Reading an acidic helix: antibody changes against a Bacillales phage protein

The target is a phage protein from Bacillales, possibly one domain of a longer sequence. The antibody covers a loop running from I19 to D26 and the start of the helix that follows, D27 to F33, with Y70 and R73 alongside. This surface has two characters. It is crowded with acids (E20, D22, E25, D26, D27 and E29), and it also offers greasy or aromatic side chains: W23, I28, F32 and F33.

Every structure and every verdict on binding below is computed, and nothing has been tested at the bench.

The target sequence: MLTKFTEFDVAFAKQALRIEQDWTEDDIELAFFIEAARDFIRTHSQRTDAELDERPMASALVVKMVSDLYYGRSATGKVGFDVIFDNYLKLLRTFNI

The starting antibody, heavy variable domain and then light: VH: EVQLQQSGAELVKPGASVKLSCTASGFSFTSNPIHWVKQRPEKGLEWIGRIRPSSGITKYDPKFQDKATITADTSSNTAYLQLSSLTSEDTAVYYCAGTYEFNLAYWGQGTTLTVSS VL: DIQMTQSPASLSASVGETVTITCRASGNVLKYLAWYQQKQGKSPQLLVYNANTLADGVPSRFSGSGSGTQYSLKINSLQPEDFGSYYCQHYLLSPRTFGGGTKLEIK

In silico complex, binder last:
């Protein structure tokens, strides 16, 4: 059962990324990535929070964005944010988010 | 009480590698990160990276990703910082640090590394 | 990566004076900012976290303030034991970068 877009929190992000719940040292960074992902989706989908809560793929995109930001920053010191951004725009259209 | 005991001073030649150690007591080693910080006299403090000792998962500042390798041995409560291909830029004091509520609250005494021909 | 610009790099002051050290972040660090003190020949010690919360045992003459990209450490009525170096660090995102430091010397 996928958490609703507006109810997506650090605990669910850790579950989705398979991070132990008692490992709290990344909680600040994860919370920041969740809010960045939600802001991006709100801005570019032109949908209300209520509409996004009805679309499980919106929450799936939050998971993908948080995963990319969390793992990719240590690996992507050489890959531009613009490439990741363009992929997210394509996903919004593909999944009718 | 939390204590972080670091290994002694090292004098090494350019091109070599060195492995510095940090032994923790007084907190749960397996559930707390160990951070490493570099200090050159004229450059201040630089965060190198950190490790989750129970899993071995690390994060690094990209500047150190090809220089530093952080490991941990939970059976001895010891974290390690390995530095490779040493140059004079690696001459510094290296600190290990533990956290309390996300902040570097517990510091080792530092290990002086000198890289000299 | 978020960079921290700290000023001044050095500062001379007399015992009893009040000084302020500033730290500017290249992006909003949402008050996830700490201050560390390092006395000559010693390891750093945590002074302030969450921008304005004093660590245990830190005298009340220290105070932190700020938000967004601009933060300050104020030291009222300097004591002899306050001379040394001061560093800010953000901890919002990895890497957890430090400011360049401020060396506080006796005038």
């Amino acid at each position: 059962m996928l958490t609703k877009f507006t109810e997506f929190d650090v605990a669910f992000a850790k579950q989705a990324l398979r991070i132990e719940q008692d490992w709290t040292e990344d909680d600040i960074e994860l919370a920041f990535f969740i809010e960045a992902a939600r802001d991006f989706i709100r801005t570019h989908s032109q949908r209300t929070d209520a509409e996004l809560d009805e679309r499980p793929m919106a929450s799936a995109l939050v998971v993908k964005m948080v995963s990319d930001l969390y793992y990719g920053r240590s690996a992507t010191g050489k890959v531009g944010f613009d490439v990741i951004f363009d992929n997210y725009l394509k996903l919004l259209r593909t999944f009718n988010i | 009480e939390v204590q972080l005991q670091q290994s002694g001073a090292e004098l090494v030649k350019p091109g070599a590698s060195v492995k510095l150690s940090c032994t923790a007591s007084g907190f749960s080693f397996t559930s707390n990160p160990i951070h490493w910080v570099k200090q050159r006299p004229e450059k201040g403090l630089e965060w190198i990276g950190r490790i989750r000792p129970s899993s071995g998962i690390t994060k690094y500042d990209p500047k150190f990703q090809d220089k530093a390798t952080i490991t941990a041995d939970t059976s001895s409560n010891t974290a390690y910082l390995q530095l490779s291909s040493l140059t004079s830029e690696d001459t510094a004091v290296y600190y290990c640090a533990g956290t309390y509520e996300f902040n570097l609250a517990y510091w080792g005494q530092g290990t002086t590394l000198t890289v000299s021909s | 990566d978020i960079q921290m610009t700290q000023s001044p790099a050095s500062l001379s002051a007399s015992v009893g004076e009040t000084v302020t050290i500033t730290c500017r972040a290249s992006g909003n660090v949402l008050k996830y900012l700490a201050w560390y003190q390092q006395k000559q020949g010693k390891s750093p010690q945590l002074l302030v976290y969450n921008a304005n919360t004093l660590a245990d045992g830190v005298p009340s003459r220290f105070s932190g303030s700020g938000s967004g990209t601009q933060y300050s450490l104020k030291i009222n009525s300097l004591q002899p034991e306050d001379f040394g170096s001061y560093y800010c660090q953000h901890y919002l995102l990895s890497p957890r970068t430090f400011g360049g430091g401020t060396k506080l010397e006796i005038k």

Antibody residues are always labelled heavy or light, and are numbered straight along each chain. In the starting model, heavy R50, R52 and K59 pair with target acids D26, D22 and E29. Heavy P33 and F102 pack around E25, with F102 also reaching I28. On the light side, L30, Y32, Y91, L92 and L93 cover I28, F32 and neighbouring residues, S94 bonds through its backbone to E29 and R73, and D1 pairs with R73.

1. Heavy P33, in the first heavy loop, packs on the target's W23 and E25. Heavy K59, in the second, forms a salt bridge with E29 and packs on Y70. Heavy T99 and light P95, in the third loops, make only slight contact with E25 and R73. Which direction does binding move with heavy P33I, K59G and T99I plus light P95M? Downward, and by a large margin, according to the prediction. The model no longer places the antibody with confidence, so there are no new contacts to read. Glycine removes both the charge facing E29 and the bulk against Y70, which may contribute, but four changes arrive together and none can be blamed alone. The starting sequence remains the parent.

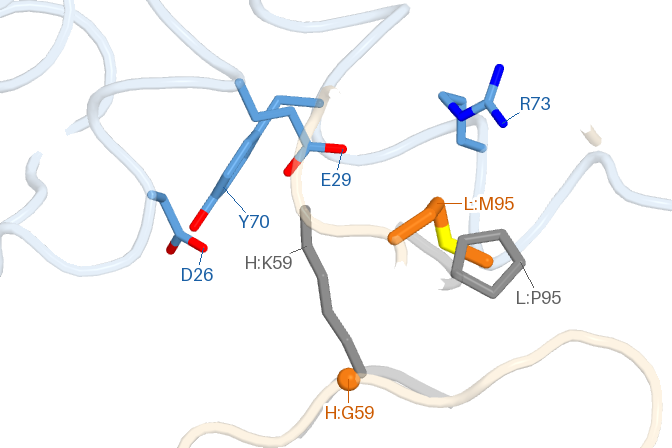
Heavy K59G and light P95M near target residues D26, E29, Y70 and R73, with the old side chains in gray, the new ones in orange and the target in blue. Dashes in these pictures mark polar contacts in a single prediction; the text counts only contacts that most of the models share.

2. Heavy R52 sits in the second heavy loop, where it forms a salt bridge with the target's D22 and packs on W23. In a hypothetical where the parent sequence acquires heavy R52D, which direction would binding move? Downward, most likely, and the predicted loss is large. No trustworthy placement survives. This is a single change, so the loss belongs to it. The probable reason is charge: an aspartate replaces a positive partner with a negative one, right beside D22. The parent sequence stays as it was.

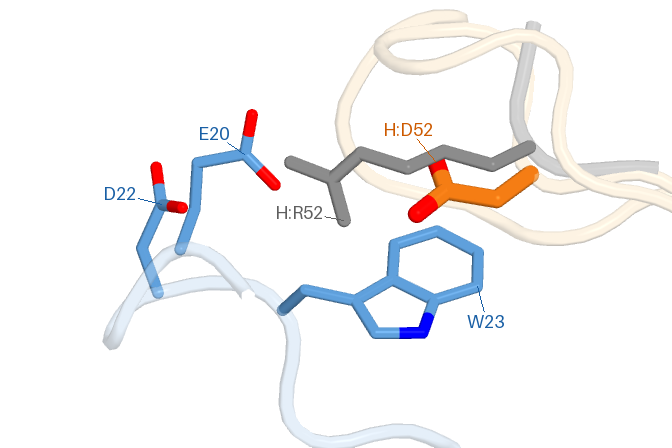
Heavy R52D near target residues E20, D22 and W23.

3. Now the same heavy R52D comes with three companions: heavy F102Y, light L92A and light L93F. Heavy F102 packs on the target's E25 and I28, light L92 on F32, and light L93 on E29, F32 and F33. Is binding to the target worse or better with all four? Worse, and again the predicted drop is large, with no dependable pose to inspect. Since R52D alone is already predicted to be this damaging, it probably accounts for much of the result, and the variant says little about the other three changes. The parent sequence is still the starting one.

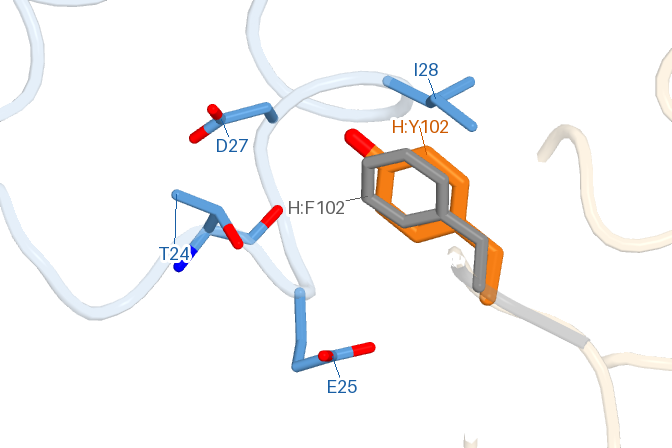
Heavy F102Y near target residues T24, E25, D27 and I28.

4. Heavy R50 makes a salt bridge with the target's D26, heavy F102 packs on E25 and I28, light L93 rests on E29, F32 and F33, and light S94 uses its backbone to bond with E29 and R73. Should I expect heavy R50Y and F102Y with light L93V and S94N to boost binding? Yes, a boost is predicted, and this variant becomes the parent sequence. Heavy Y50 now packs on W23 and E25 and hydrogen-bonds to D26. Heavy Y102 keeps its packing and adds a hydrogen bond to the backbone of T24. Light V93 holds the same three neighbours, while the side chain of light N94 bonds to D26 and E29. Light R96, itself unchanged, gains a salt bridge with D26, though heavy K59 loses its own with E29. A likely reading is that polar side chains able to hydrogen-bond suit this acidic rim, but the gain belongs to the four changes jointly.

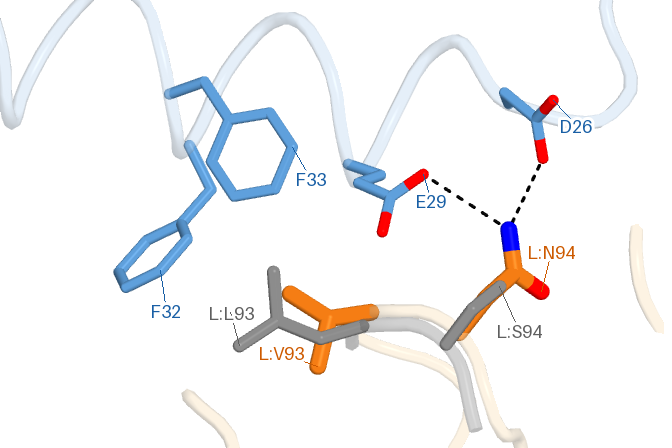
Light L93V and S94N near target residues D26, E29, F32 and F33.

5. Heavy P33 still packs on the target's W23 and E25. Can you tell me whether heavy P33A improves or worsens binding to the target? It improves it, the model predicts, and the change is carried forward into a new parent sequence. Alanine itself touches less, keeping E25 and giving up W23. The gains appear around it: heavy R52 packs on E20, heavy K59 regains its salt bridge with E29, and heavy T99 hydrogen-bonds to E25. Heavy Y102 pays for this, losing its bond to the T24 backbone and its packing on E25. The smaller side chain perhaps leaves its neighbours room to settle.

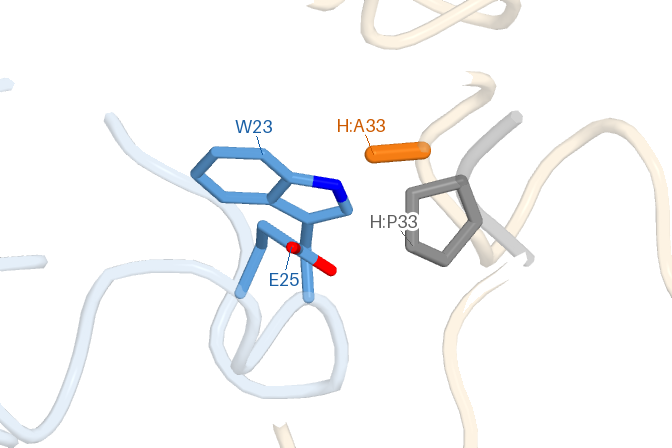
Heavy P33A near target residues W23 and E25.

6. In the new parent, heavy Y50 packs on the target's W23, E25 and D26 and hydrogen-bonds to D26. Heavy K59 bridges to E29, and also packs on Y70 and bonds to its backbone. Heavy T99 bonds to and packs on E25, and light L30 covers F32. Assess whether heavy Y50I, K59Y and T99R with light L30V damage binding to the target. They do; binding is predicted to suffer badly, and the pose is lost. Isoleucine cannot make the hydrogen bond to D26, and tyrosine lacks lysine's charge opposite E29, so both are plausible contributors, though the variant cannot separate them. The parent sequence stands.

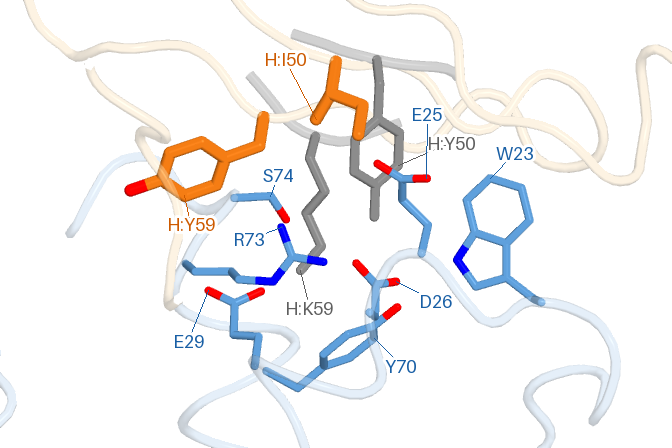
Heavy Y50I and K59Y near target residues W23, E25, D26, E29, Y70, R73 and S74.

7. Heavy S31 lies at the edge, only grazing the target's D22 and W23. Heavy Y50 has the contacts just described, heavy R52 forms a salt bridge with E20 and packs on E20 and W23, and heavy Y102 packs on D27 and I28. Which direction does binding move with heavy S31L, Y50S, R52Y and Y102T? Downward, with a large predicted loss. This time the model does show contacts, and they are thinner. Heavy S50 has no steady partner, heavy Y52 keeps W23 but not E20, and heavy T102 keeps only I28. Elsewhere, heavy K59 loses its salt bridge with E29, and light N94 its bond to D26. Serine is probably too small to replace tyrosine's reach, but the blame is shared among the four. The parent sequence does not change.

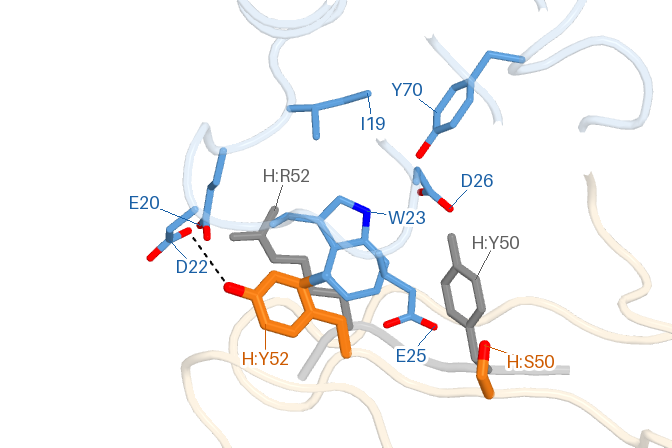
Heavy Y50S and R52Y near target residues I19, E20, D22, W23, E25, D26 and Y70.

8. Heavy S31 can also be changed alone, still from its marginal position beside the target's D22 and W23. In a hypothetical where the parent sequence acquires heavy S31N, which direction would binding move? Probably nowhere; the prediction stays flat, and the change is not adopted. Asparagine makes the same light contact with the same two residues. Swapping one small polar side chain for another at the rim likely alters too little to matter.

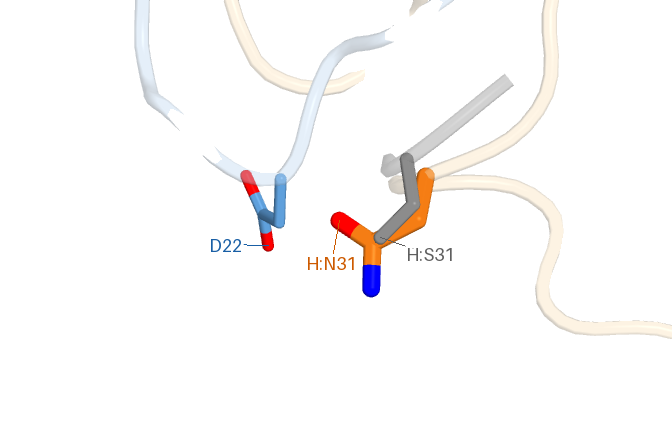
Heavy S31N near target residue D22.

9. Light L92, in the third light loop, does two jobs: its backbone hydrogen-bonds with the backbone of the target's E29, and its side chain packs on F32. Is binding to the target worse or better with light L92F? Worse, and the predicted loss is large for one substitution. Phenylalanine does touch F32, and I28 as well, but the backbone bond to E29 disappears. So do the heavy K59 salt bridge with E29, the packing of light L30 on F32 and that of light V93 on F33. The larger ring may push the loop out of its place. The parent sequence keeps leucine.

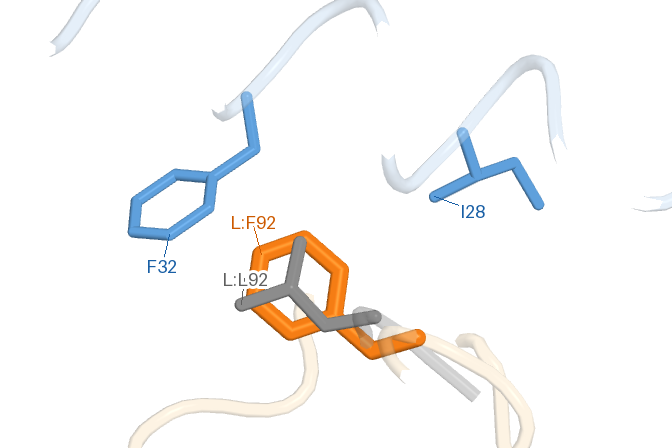
Light L92F near target residues I28 and F32.

10. Here the changes fall on both chains. Heavy Y50 packs on the target's W23, E25 and D26 and bonds to D26, while heavy R52 pairs with E20 and packs on W23. Light V93 packs on E29, F32 and F33, and light N94 hydrogen-bonds to D26 and E29. Should I expect heavy Y50R and R52Y with light V93F and N94L to boost binding? No, expect a steep predicted decline, with no reliable pose left. Leucine cannot replace the side-chain hydrogen bonds of light N94, which is one likely cost among several that this variant leaves tangled together. The parent sequence is kept.

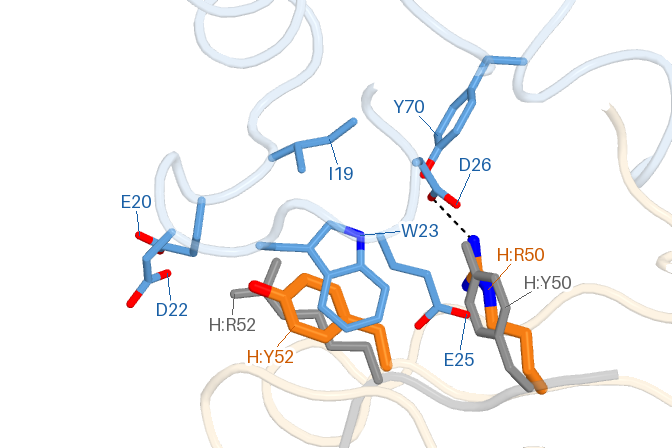
Heavy Y50R and R52Y near target residues I19, E20, D22, W23, E25, D26 and Y70.

11. Heavy R52 is again at its salt bridge with the target's E20, light Y91 packs on I28, light L92 holds E29 and F32, and light N94 bonds to D26 and E29. Can you tell me whether heavy R52H with light Y91F, L92F and N94D improves or worsens binding to the target? It worsens it, by a large predicted margin, and the antibody is no longer confidently placed. Light L92F is already predicted to be very costly alone, so it probably carries part of this loss, and the separate effects of the other three remain unknown. Nothing is carried forward.

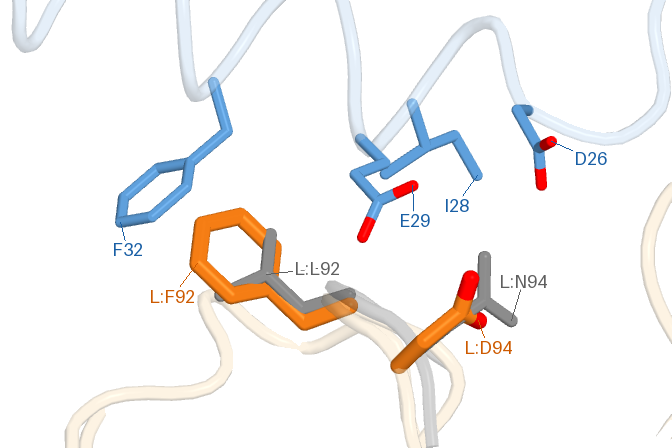
Light L92F and N94D near target residues D26, I28, E29 and F32.

12. Heavy I57, near the end of the second heavy loop, has no steady contact with the target. Assess whether heavy I57R damages binding to the target. It doesn't; binding is predicted to hold level, and the parent sequence is retained. The arginine does find a partner, forming a salt bridge with E20. Why that brings no predicted gain is not clear from the contacts, although heavy R52 already pairs with E20, so the new charge may be largely redundant.

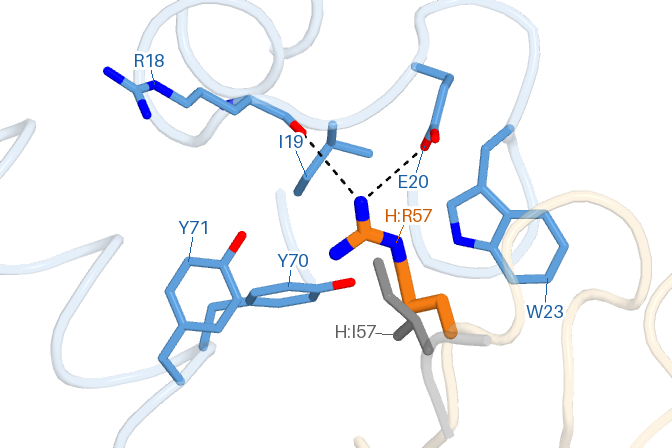
Heavy I57R near target residues R18, I19, E20, W23, Y70 and Y71.

13. Back to light L92, with its backbone bond to the target's E29 and its packing on F32. Which direction does binding move with light L92M? Downward, and the predicted loss is again large. Methionine still packs on F32, but the backbone bond to E29 is gone, as are the contacts of light L30 with F32 and light V93 with F33. Methionine is close to leucine in size and just as greasy, so bulk alone is a poor explanation; a small shift of the loop is the likelier one. Leucine stays in the parent sequence.

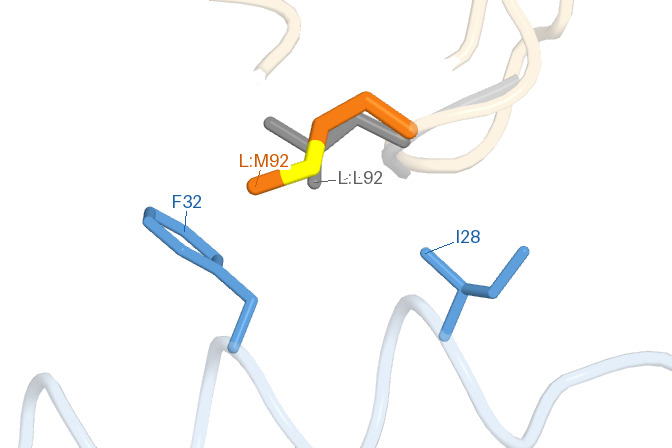
Light L92M near target residues I28 and F32.

14. Heavy Y50 packs on the target's W23, E25 and D26 and bonds to D26, heavy Y102 packs on D27 and I28, and light V93 on E29, F32 and F33. Heavy A105 touches nothing steadily. In a hypothetical where the parent sequence acquires heavy Y50R, Y102I and A105V with light V93L, which direction would binding move? Downward, most likely, by a plain margin. Heavy R50 forms a salt bridge with D26 but gives up the packing on W23 and E25. Heavy I102 packs on E25 and I28, light L93 keeps all its neighbours, and heavy V105 still has none. The light L92 backbone bond to E29 and the light N94 bond to D26 are both lost. Arginine matches the charge of D26 but lacks tyrosine's aromatic face, which may be part of the cost. The parent sequence is unchanged.

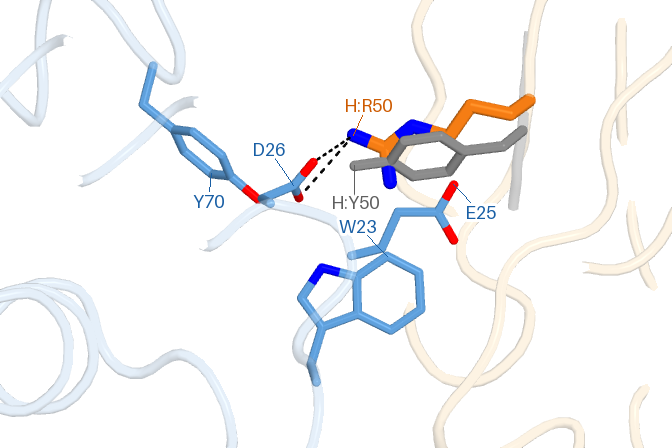
Heavy Y50R near target residues W23, E25, D26 and Y70.

15. Heavy K59 holds the target's E29 and Y70, heavy T99 bonds to E25, heavy Y102 packs on D27 and I28, and light V93 sits against E29, F32 and F33. Is binding to the target worse or better with heavy K59V, T99R and Y102Q plus light V93E? Worse, with a large predicted loss and no settled pose. Charge is the likely theme: valine removes a positive partner from E29, while glutamate brings a negative charge to the same residue. The four changes cannot be weighed separately, and the parent sequence remains.

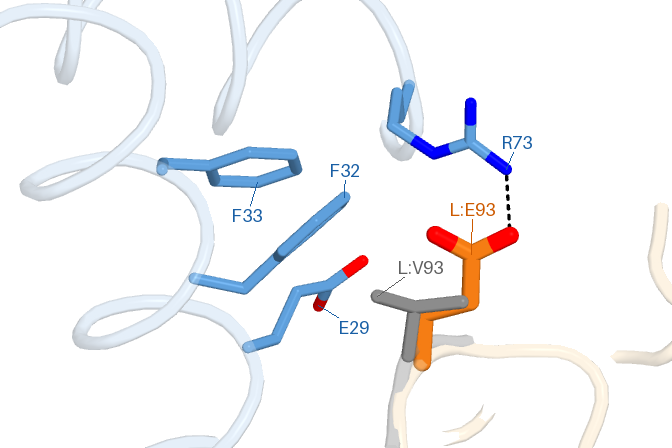
Light V93E near target residues E29, F32, F33 and R73.

The best design is therefore the parent sequence that began with heavy R50Y and F102Y and light L93V and S94N, and then took on heavy P33A. It is predicted to bind far better than the starting antibody, though the model's confidence in its interface is only moderate.

The final antibody, heavy and then light: VH: EVQLQQSGAELVKPGASVKLSCTASGFSFTSNAIHWVKQRPEKGLEWIGYIRPSSGITKYDPKFQDKATITADTSSNTAYLQLSSLTSEDTAVYYCAGTYEYNLAYWGQGTTLTVSS VL: DIQMTQSPASLSASVGETVTITCRASGNVLKYLAWYQQKQGKSPQLLVYNANTLADGVPSRFSGSGSGTQYSLKINSLQPEDFGSYYCQHYLVNPRTFGGGTKLEIK

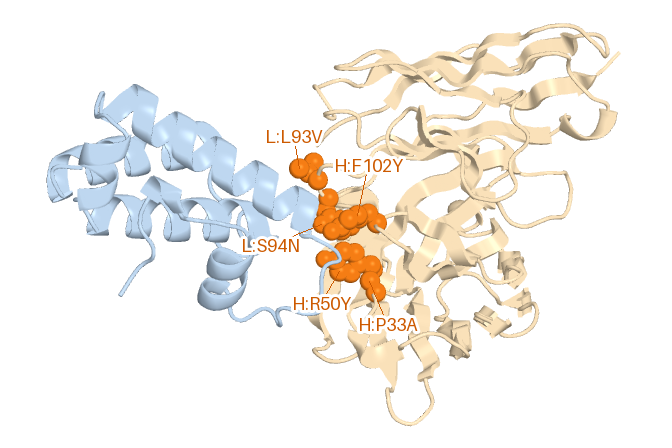
The whole final complex, target in pale blue and antibody in pale orange, with the side chains that differ from the start shown as orange spheres.

What does this target want from a binder? The predictions favor positive charge where the acids gather. Heavy R52 is the clearest case: aspartate there is predicted to be ruinous by itself, and tyrosine and histidine appear only in variants that fall. Heavy K59, facing E29 and Y70, looks similar, since glycine, tyrosine and valine all sit in losing groups, but none was tried alone.

Around E25 and D26, the predictions favor side chains that pack and hydrogen-bond together. Tyrosine at heavy 50 does both, and light N94 bonds to D26 and E29. Heavy 102 seems to want an aromatic residue over I28, though that rests on grouped changes. At heavy 33, small is better: alanine beats proline in a direct comparison.

Against F32 and F33, the light chain needs a modest greasy surface. Light L92 is the least forgiving position, because phenylalanine and methionine each cost a great deal alone, and both lose the backbone bond to E29. At light 93, valine and leucine make the same contacts, while phenylalanine and glutamate appear only in failing groups. Heavy 31 and 57 look tolerant of the single changes tried there, and offer little predicted gain.

Above all, avoid placing an acid opposite this acidic surface, and be wary of swaps at light 92 that look conservative on paper.